# Antibody recognition of a Vibrio DUF4144 family protein

The target, a DUF4144 family protein from Vibrio: MMIQWPCILKLEGDSELLFLASEQDLVLELEALIWSASDRLIDSGGQSYVVRDSTGSYDYEVDGKRLSLEFVTQLIQEHEFSKAGVCITKIQFSSIPEAIQALALET

The starting antibody Fv, numbered sequentially along each chain: VH: QVQLVQSGAEVKKPGASVKVSCKGSGYTSTSFYMHWVRQAPGQRLEWIGEIFPFSGSTKYNQKFKGRVTLTVDISASTAYMELSSLRSEDTAVYYCARDSDLLEIIIWGQGTLVTVSS VL: DVVMTQSPLSLPVTPGEPASISCRSSQSLVDDYGNILLNWYLQKPGQSPQLLIYGASRRFSGVPDRFSGSGSGTDFTLKISRVEAEDVGVYYCMQLFETPYTFGQGTKVEIK

Structure prediction before any mutation:
């Protein structure tokens, strides 16, 4: 299975998510971030991946059951809460691609 | 340190109901499923159901359909399992357990013994 | 429901010796992405279960490397390369492929 773009990057312990339109964007972010094996890339199908540092590149391993729309929606709600504080409307999406794309509109 | 702390042991008569609470602490994220699992004396673990606190969405093991209700009070960080029409075979330790970002069930409460006897 | 079958159900071991526990599912636990939705738990005496292995072969954080998991499809194995006294308890496999999630019968590991 190929990674379905766009993706979000979730760093362990952080409610803020990073929107990634492509693998090129991911590589740029990974070169600029402190990241670890506990962090997760989540694709537009809801599949989670572990990122591994390989000689001269990155490898991606599927890691865990595919996330539901309601789970991805909650991740985005927590992201919005962390940026806006306490007074935000409960958000809803009709699909995981729509949910992830909503983060692009905020950057 | 993430913890799940359950309410205390209960003794009930057949036909009664029990409501077990599970209070979470040590985390701020609500992006997880809360599961309920029981273990009768000397028996295997048995999954009862799950709830996603954000949406209130539930799935139940059909074995318990109609007798179990899972709920959450998000403001109190507390999940509840209510089991009705109790029978002697419902005597068990009841666990809450949560998954994480990885969707693995990794954090378990200490268990609540429910004894059903006449 | 997916039926999970463990063997042996009782496993007395001498400290320092290897142990091997088998788990078989009534259907494949591999999803469309190639995830193997099989976990191993240890329940020590008087304690709640604790995760050892997820994804059939991935060791959970903090679990000693003497524990290893393998298998795909319907046949799975947990191995302990050198059993220690602290490894005593009941080991369960659990499938997370479809609800209701189900556990094996458990394998009681004890020091003889």

Binding was never measured; every structure and outcome described here is a computed prediction.

## The heavy-chain loops and light-chain Leu37

Heavy-chain Phe54Arg was predicted to lower affinity relative to the starting antibody, which remained the working design. In CDR-H2, Phe54 had rested against target Gln74, Gln77 and Lys90, with a backbone hydrogen bond to the lysine. The mutant could not be placed reliably on the target, so repulsion between the new arginine and target Lys90 was only a possible explanation.

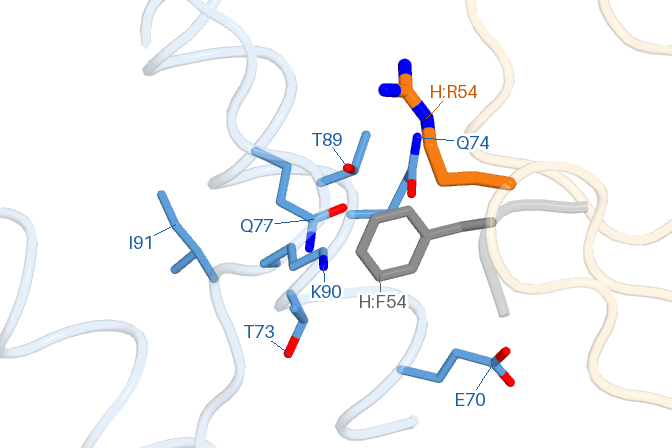
Heavy-chain Phe54Arg, with the old side chain in gray, the new one in orange and target residues, including Gln74, Gln77 and Lys90, in blue. Only one of the repeated predictions is pictured each time, with dashes for its possible hydrogen bonds; the text counts only contacts that most of the models share.

With heavy-chain Phe32Leu in place, the target was predicted to be engaged less well than by the working design. This CDR-H1 phenylalanine had only grazed target Phe71, and the mutant gave no dependable complex. Direct contacts did not explain the loss, although the ring may have helped to support its own loop.

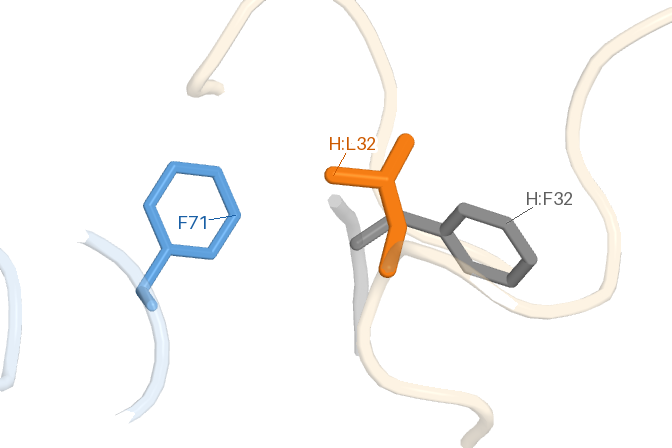
Heavy-chain Phe32Leu beside target Phe71.

With light-chain Leu37Gln, the antibody was expected to bind less tightly. Leu37, in CDR-L1, had lain against Lys65 in a target loop. A lysine offers a nonpolar stem as well as a charged tip, and leucine plausibly covered that stem better than a polar amide could. The glutamine's own contacts remained uncertain.

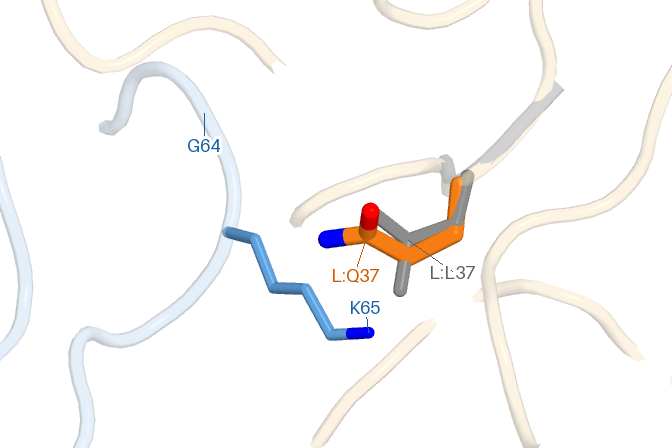
Light-chain Leu37Gln with target Gly64 and Lys65.

Heavy-chain Ser55Asn was, by prediction, a loser for binding by a wide margin. The CDR-H2 serine had formed a hydrogen bond to Glu70 on a target helix. Asparagine can also donate hydrogen bonds, but its greater length and different geometry may have fitted poorly where a small hydroxyl had served. No trustworthy model of the mutant was available to confirm this.

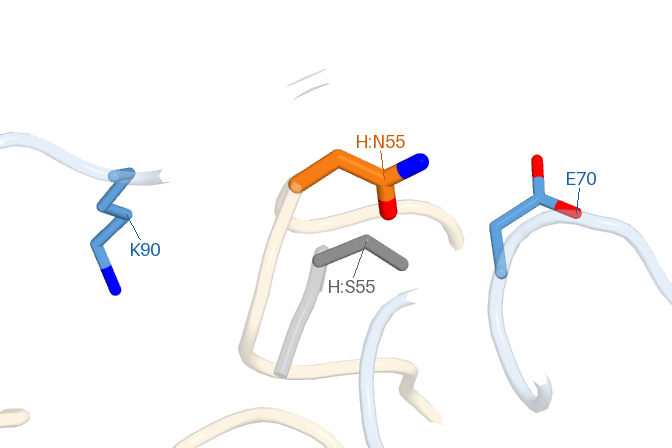
Heavy-chain Ser55Asn near target Glu70 and Lys90.

Heavy-chain Ser57Asp, in the same loop, was expected to reduce affinity. Ser57 had made only glancing contact with target Glu70, and the mutant's placement was unresolved. A second carboxylate near that glutamate could have repelled it and disturbed its hydrogen bond with heavy-chain Ser55.

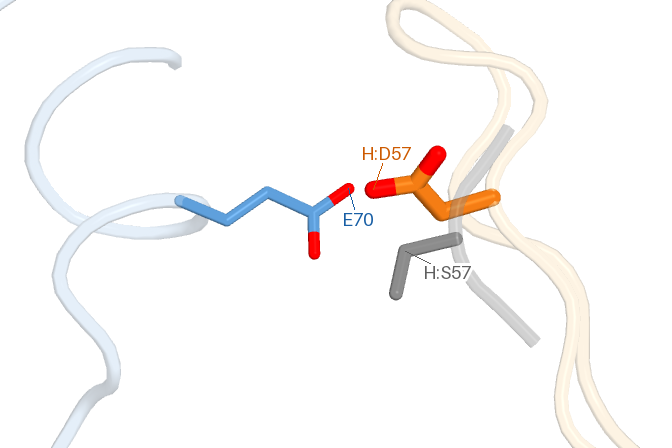
Heavy-chain Ser57Asp beside target Glu70.

With heavy-chain Leu103Val, predicted engagement was about as good as that of the working design. Neither residue kept a steady contact with the target from this CDR-H3 position, which probably explained the tolerance for a shorter side chain. Elsewhere, light-chain Tyr33 lost its contact with target Val62 at no evident cost. Leucine was retained.

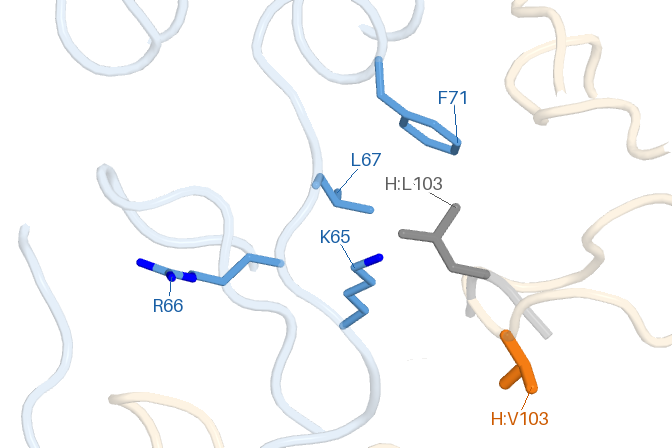
Heavy-chain Leu103Val with target Lys65, Arg66, Leu67 and Phe71.

## Along the target helix

With heavy-chain Ser31Asn, the antibody was expected to bind more tightly, and this mutant became the working design. In CDR-H1, Ser31 had touched target Phe71 and hydrogen-bonded to Glu78. Asparagine bonded instead to the backbone of target Phe71 and lay against both Phe71 and Gln74. A helix backbone is less mobile than an exposed glutamate side chain, so it may have offered a firmer anchor.

The effects spread beyond the mutated site. Light-chain Tyr33 gained packing and a hydrogen bond with target Asp43. In the heavy chain, Thr30 lost its backbone hydrogen bond to target Glu78, Tyr33 its contact with target Phe71, and Leu102 its contact with target Arg40.

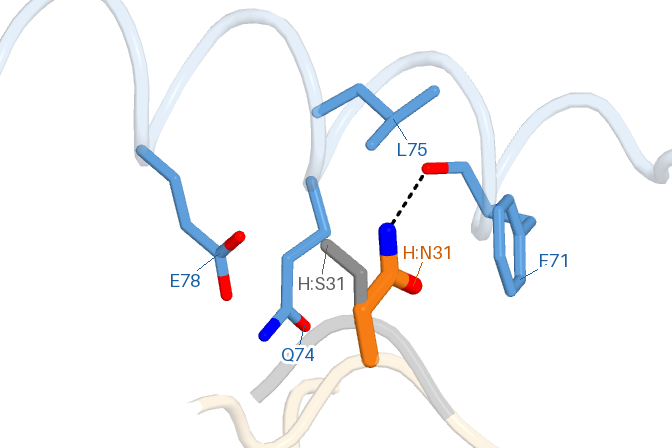
Heavy-chain Ser31Asn among target Phe71, Gln74, Leu75 and Glu78.

Heavy-chain Phe54Leu was a predicted winner for binding and joined Asn31 in the working design. Phenylalanine had spanned target Gln74, Gln77 and Lys90, whereas leucine touched only Gln74, so the contacts alone did not account for the gain. Taken with the arginine mutant, the result suggested that this position suited a compact nonpolar side chain better than a broad ring or a long charged one.

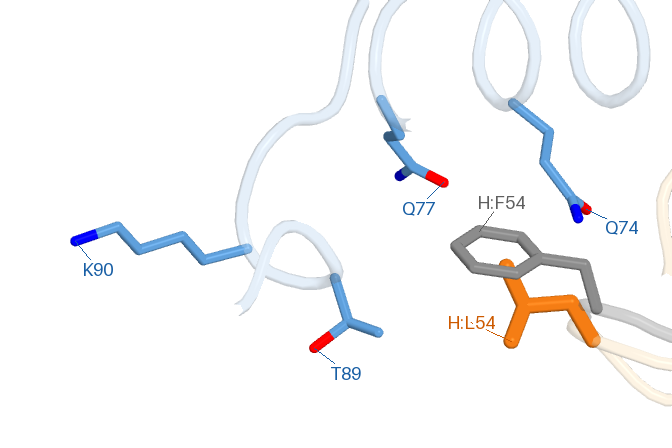
Heavy-chain Phe54Leu with target Gln74, Gln77, Thr89 and Lys90.

Heavy-chain Tyr33His was expected to lower affinity sharply. The CDR-H1 tyrosine had hydrogen-bonded to target Ser68 and Glu70 while leaning on the glutamate, but histidine held no lasting contact with the target. Although it too is aromatic and polar, it probably could not reach the partners of the tyrosine hydroxyl.

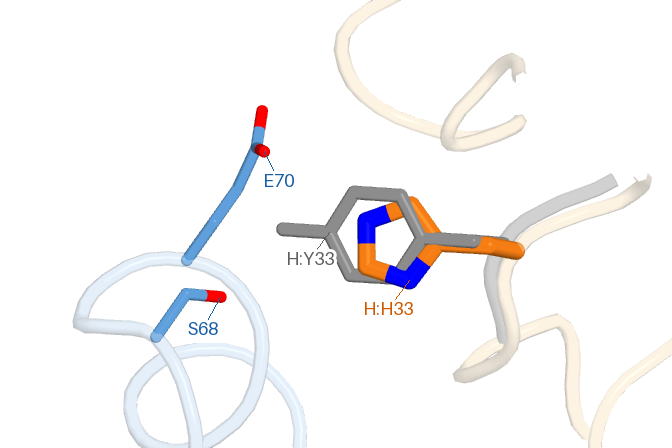
Heavy-chain Tyr33His facing target Ser68 and Glu70.

## Charged and polar sites across the interface

With light-chain Asp32Phe in place, modelled engagement was far poorer than with the working design. There, the CDR-L1 aspartate had touched target Met1 and formed a salt bridge with target Arg66. The mutant yielded no reliable complex, but a phenyl ring cannot supply that negative charge, and its bulk may have added to the penalty.

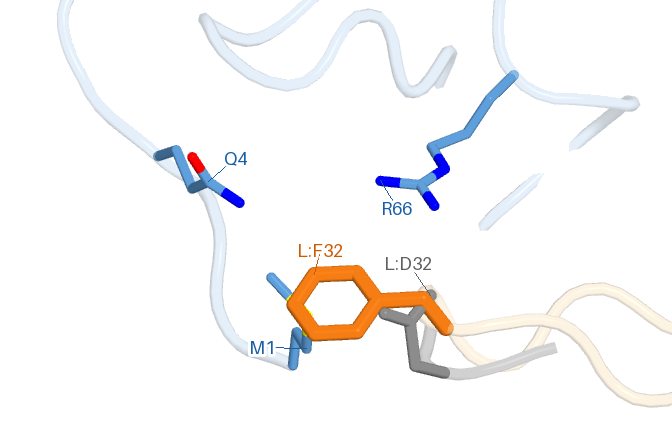
Light-chain Asp32Phe, overlaid on the working design's pose, with target Met1, Gln4 and Arg66.

With light-chain Tyr101Arg, the antibody was expected to bind much less tightly. Tyr101, in CDR-L3, had hydrogen-bonded to target Lys65. Arginine is a poor partner for lysine because both side chains are positive and both donate hydrogen bonds. That mismatch was the likely cause, though the mutant's binding geometry could not be established.

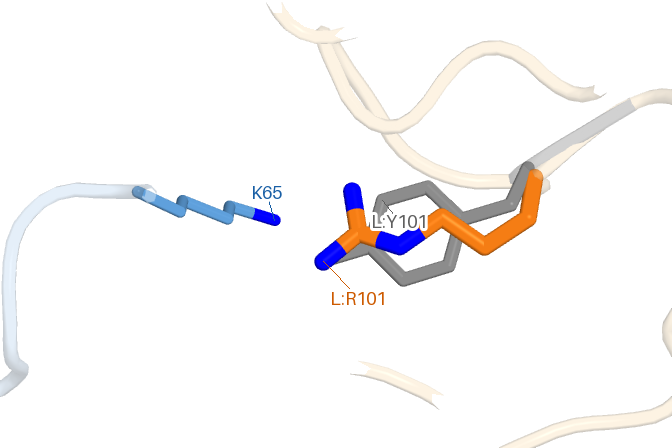
Light-chain Tyr101Arg, overlaid on the working design's pose, beside target Lys65.

Heavy-chain Ser57Lys came out a loser for predicted binding. Where serine had scarcely reached target Glu70, lysine lay against it and formed a salt bridge, but heavy-chain Ser55 lost its hydrogen bond to the same glutamate. The new ion pair apparently did not repay the interaction it displaced. Since aspartate had also fared worse, a small neutral residue seemed to suit position 57 better than either charge.

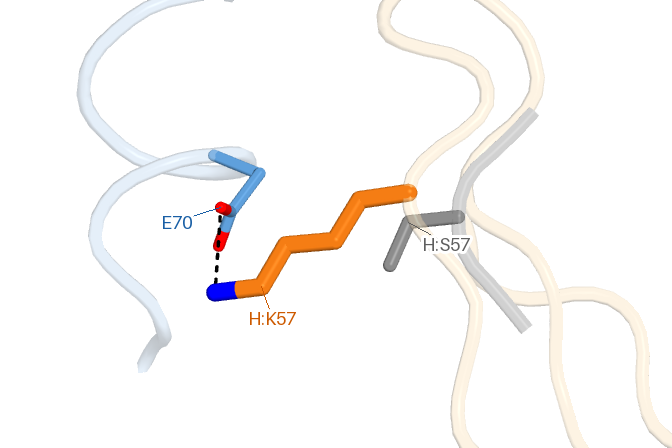
Heavy-chain Ser57Lys beside target Glu70.

Light-chain Asn35Asp was expected to weaken affinity greatly. This CDR-L1 asparagine had hydrogen-bonded to target Gln47 and the backbone of Gly64 while touching Val62. Aspartate has nearly the same shape but lacks the amide's donor group, and it would bring negative charge near target Asp63. Either difference could have mattered, and without a well-defined mutant complex they could not be separated.

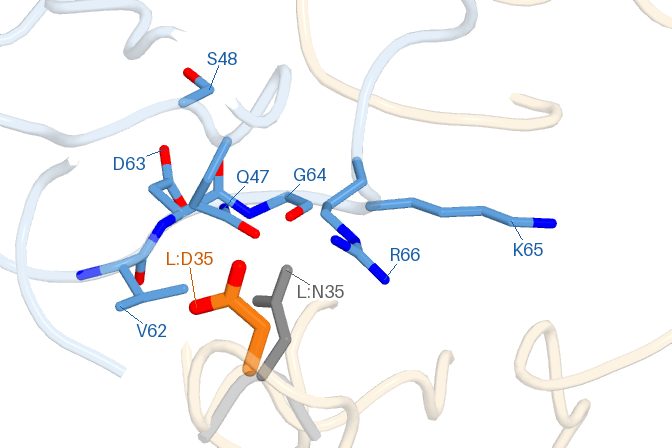
Light-chain Asn35Asp, superimposed on the working design's pose, with target residues including Gln47, Val62, Asp63 and Gly64.

With heavy-chain Leu102Lys, the target was predicted to be engaged far less well. In the working design, this CDR-H3 leucine had returned to contact with target Arg40. The lysine could not be located with confidence, but exchanging a nonpolar surface for a positive charge beside an arginine was a plausible source of the loss.

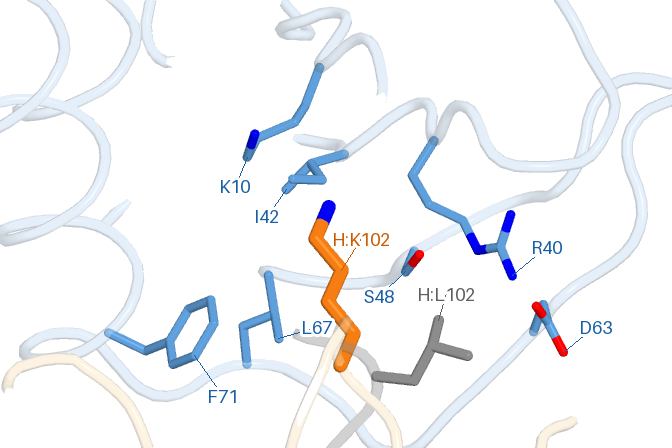
Heavy-chain Leu102Lys, superimposed on the working design's pose, with target residues including Arg40, Ile42, Leu67 and Phe71.

## Around target Phe71

With heavy-chain Asn31Ser, which restored the starting residue, the antibody was expected to bind far less tightly. Serine still touched target Phe71 and Gln74, but it lacked asparagine's hydrogen bond to the Phe71 backbone and did not recover its earlier bond to target Glu78. Because the packing partners were unchanged, the reversal pointed to the backbone bond as the main advantage of asparagine.

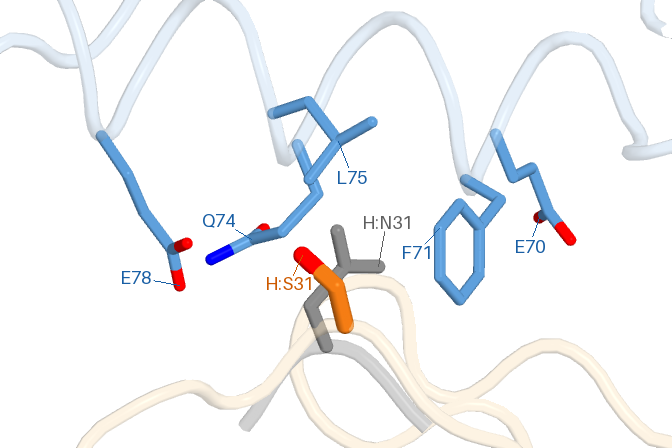
Heavy-chain Asn31Ser with target Glu70, Phe71, Gln74, Leu75 and Glu78.

Heavy-chain Phe52Leu was a decisive loser in predicted binding. Both side chains met target Glu70, Phe71 and Gln74 from CDR-H2, but the neighbouring hydrogen bonds changed. Heavy-chain Asn31 lost its bond to the target Phe71 backbone, and heavy-chain Tyr33 its bond to target Glu70. Heavy-chain Thr30 moved its side-chain bond from target Gln74 to Glu78 and engaged both through its backbone. The ring of Phe52 may therefore have held the helix in the position that CDR-H1 required. The same substitution had been favored just two residues away.

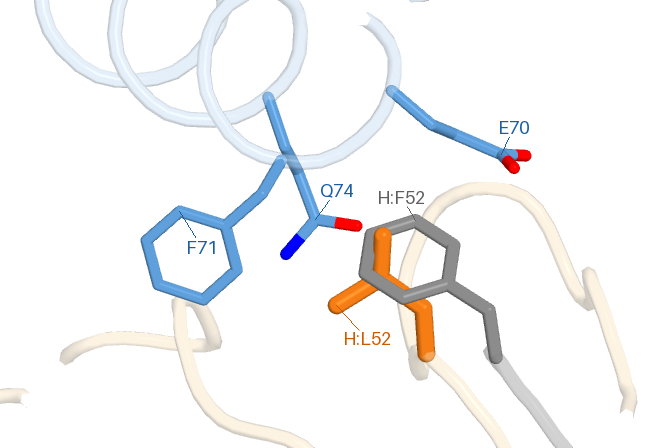
Heavy-chain Phe52Leu against target Glu70, Phe71 and Gln74.

## The target segment from Val62 to Glu70

Light-chain Arg58Lys was expected to raise affinity and was carried into the working design. In CDR-L2, lysine preserved arginine's hydrogen bond to the backbone of target Val62 and its salt bridge with Asp63, giving up only the packing against that aspartate. The new contacts appeared in CDR-H3. Heavy-chain Leu102 met target Gly64 and formed a backbone-to-backbone hydrogen bond with target Lys65, while heavy-chain Leu103 settled against the same lysine. The smaller charged group may have let this target loop sit closer to the heavy chain.

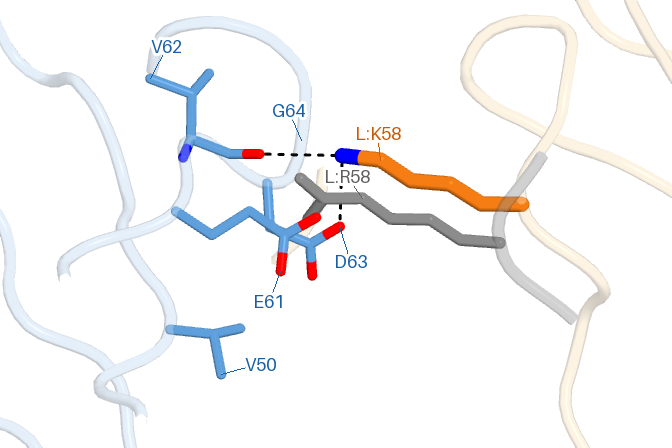
Light-chain Arg58Lys with target Val50, Glu61, Val62, Asp63 and Gly64.

With heavy-chain Tyr33Glu in place, predicted engagement fell far below that of the working design. Glutamate found no stable target partner, forfeiting tyrosine's hydrogen bonds to target Ser68 and Glu70 and its packing against the latter. Heavy-chain Thr30 also lost its bond to target Gln74, and heavy-chain Leu102 traded its contacts with target Gly64 and Lys65 for one with Phe71. A new salt bridge from heavy-chain Glu104 to target Lys65 did not compensate. Repulsion by target Glu70 may have contributed, but the similar result with histidine suggested that losing tyrosine's reach was costly in itself.

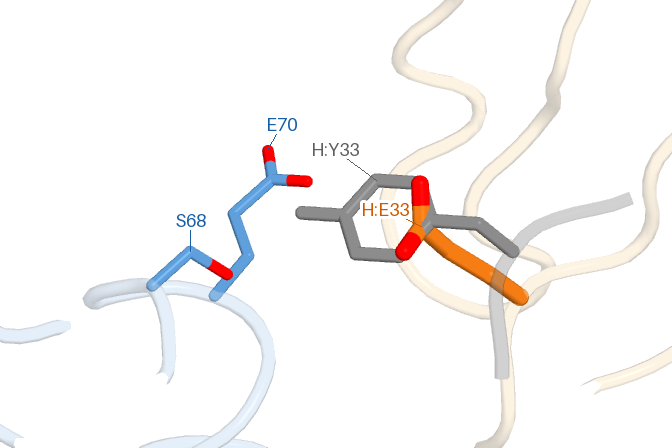
Heavy-chain Tyr33Glu facing target Ser68 and Glu70.

## The interface as a whole

The best design of the series combined heavy-chain Ser31Asn and Phe54Leu with light-chain Arg58Lys. It was predicted to bind far better than the starting antibody, and its interface was modelled with confidence.

Its sequence: VH: QVQLVQSGAEVKKPGASVKVSCKGSGYTSTNFYMHWVRQAPGQRLEWIGEIFPLSGSTKYNQKFKGRVTLTVDISASTAYMELSSLRSEDTAVYYCARDSDLLEIIIWGQGTLVTVSS VL: DVVMTQSPLSLPVTPGEPASISCRSSQSLVDDYGNILLNWYLQKPGQSPQLLIYGASKRFSGVPDRFSGSGSGTDFTLKISRVEAEDVGVYYCMQLFETPYTFGQGTKVEIK

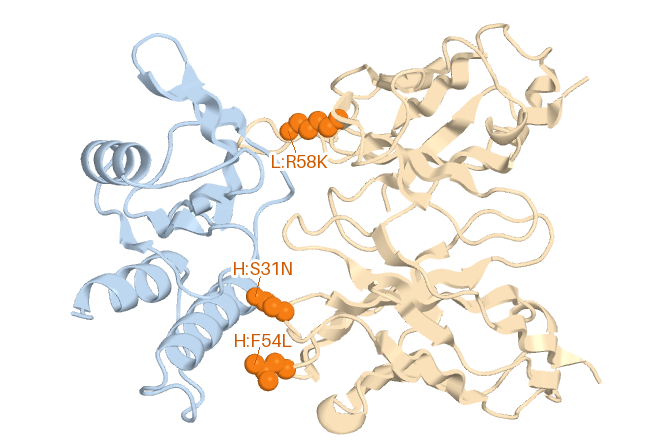
The whole final complex, with the target in pale blue, the antibody in pale orange and the side chains that differ from the start as orange spheres.

The predictions favored a binder that held two neighbouring parts of the target. Along the helix from Glu70 to Glu78, the preferred heavy-chain residues were an amide at position 31 to reach the target backbone, tyrosine at 33 to bridge target Ser68 and Glu70, an aromatic ring at 52, a compact nonpolar side chain at 54 and a small hydroxyl at 55. Phenylalanine at heavy-chain 32 and serine at 57 were also preferred, despite little direct contact.

Around the target loop bearing Asp63, Lys65 and Arg66, the favored light-chain residues were an acid at position 32, a neutral amide at 35 and lysine at 58. Target Lys65 was surrounded by nonpolar surfaces from light-chain Leu37 and heavy-chain Leu103, with hydrogen bonds to light-chain Tyr101 and the backbones of light-chain Leu96 and heavy-chain Leu102. Light-chain Tyr33 and Tyr54 and heavy-chain Ser29 and Thr30 completed the interface, though none was varied.

The predictions disfavored adding like charges beside target Arg40, Lys65, Lys90 or Glu70, shrinking the rings at heavy-chain 33 and 52, and gaining a salt bridge at the expense of an established hydrogen bond. The mutations they rewarded were modest changes of size and shape that kept each position polar, nonpolar or charged as before.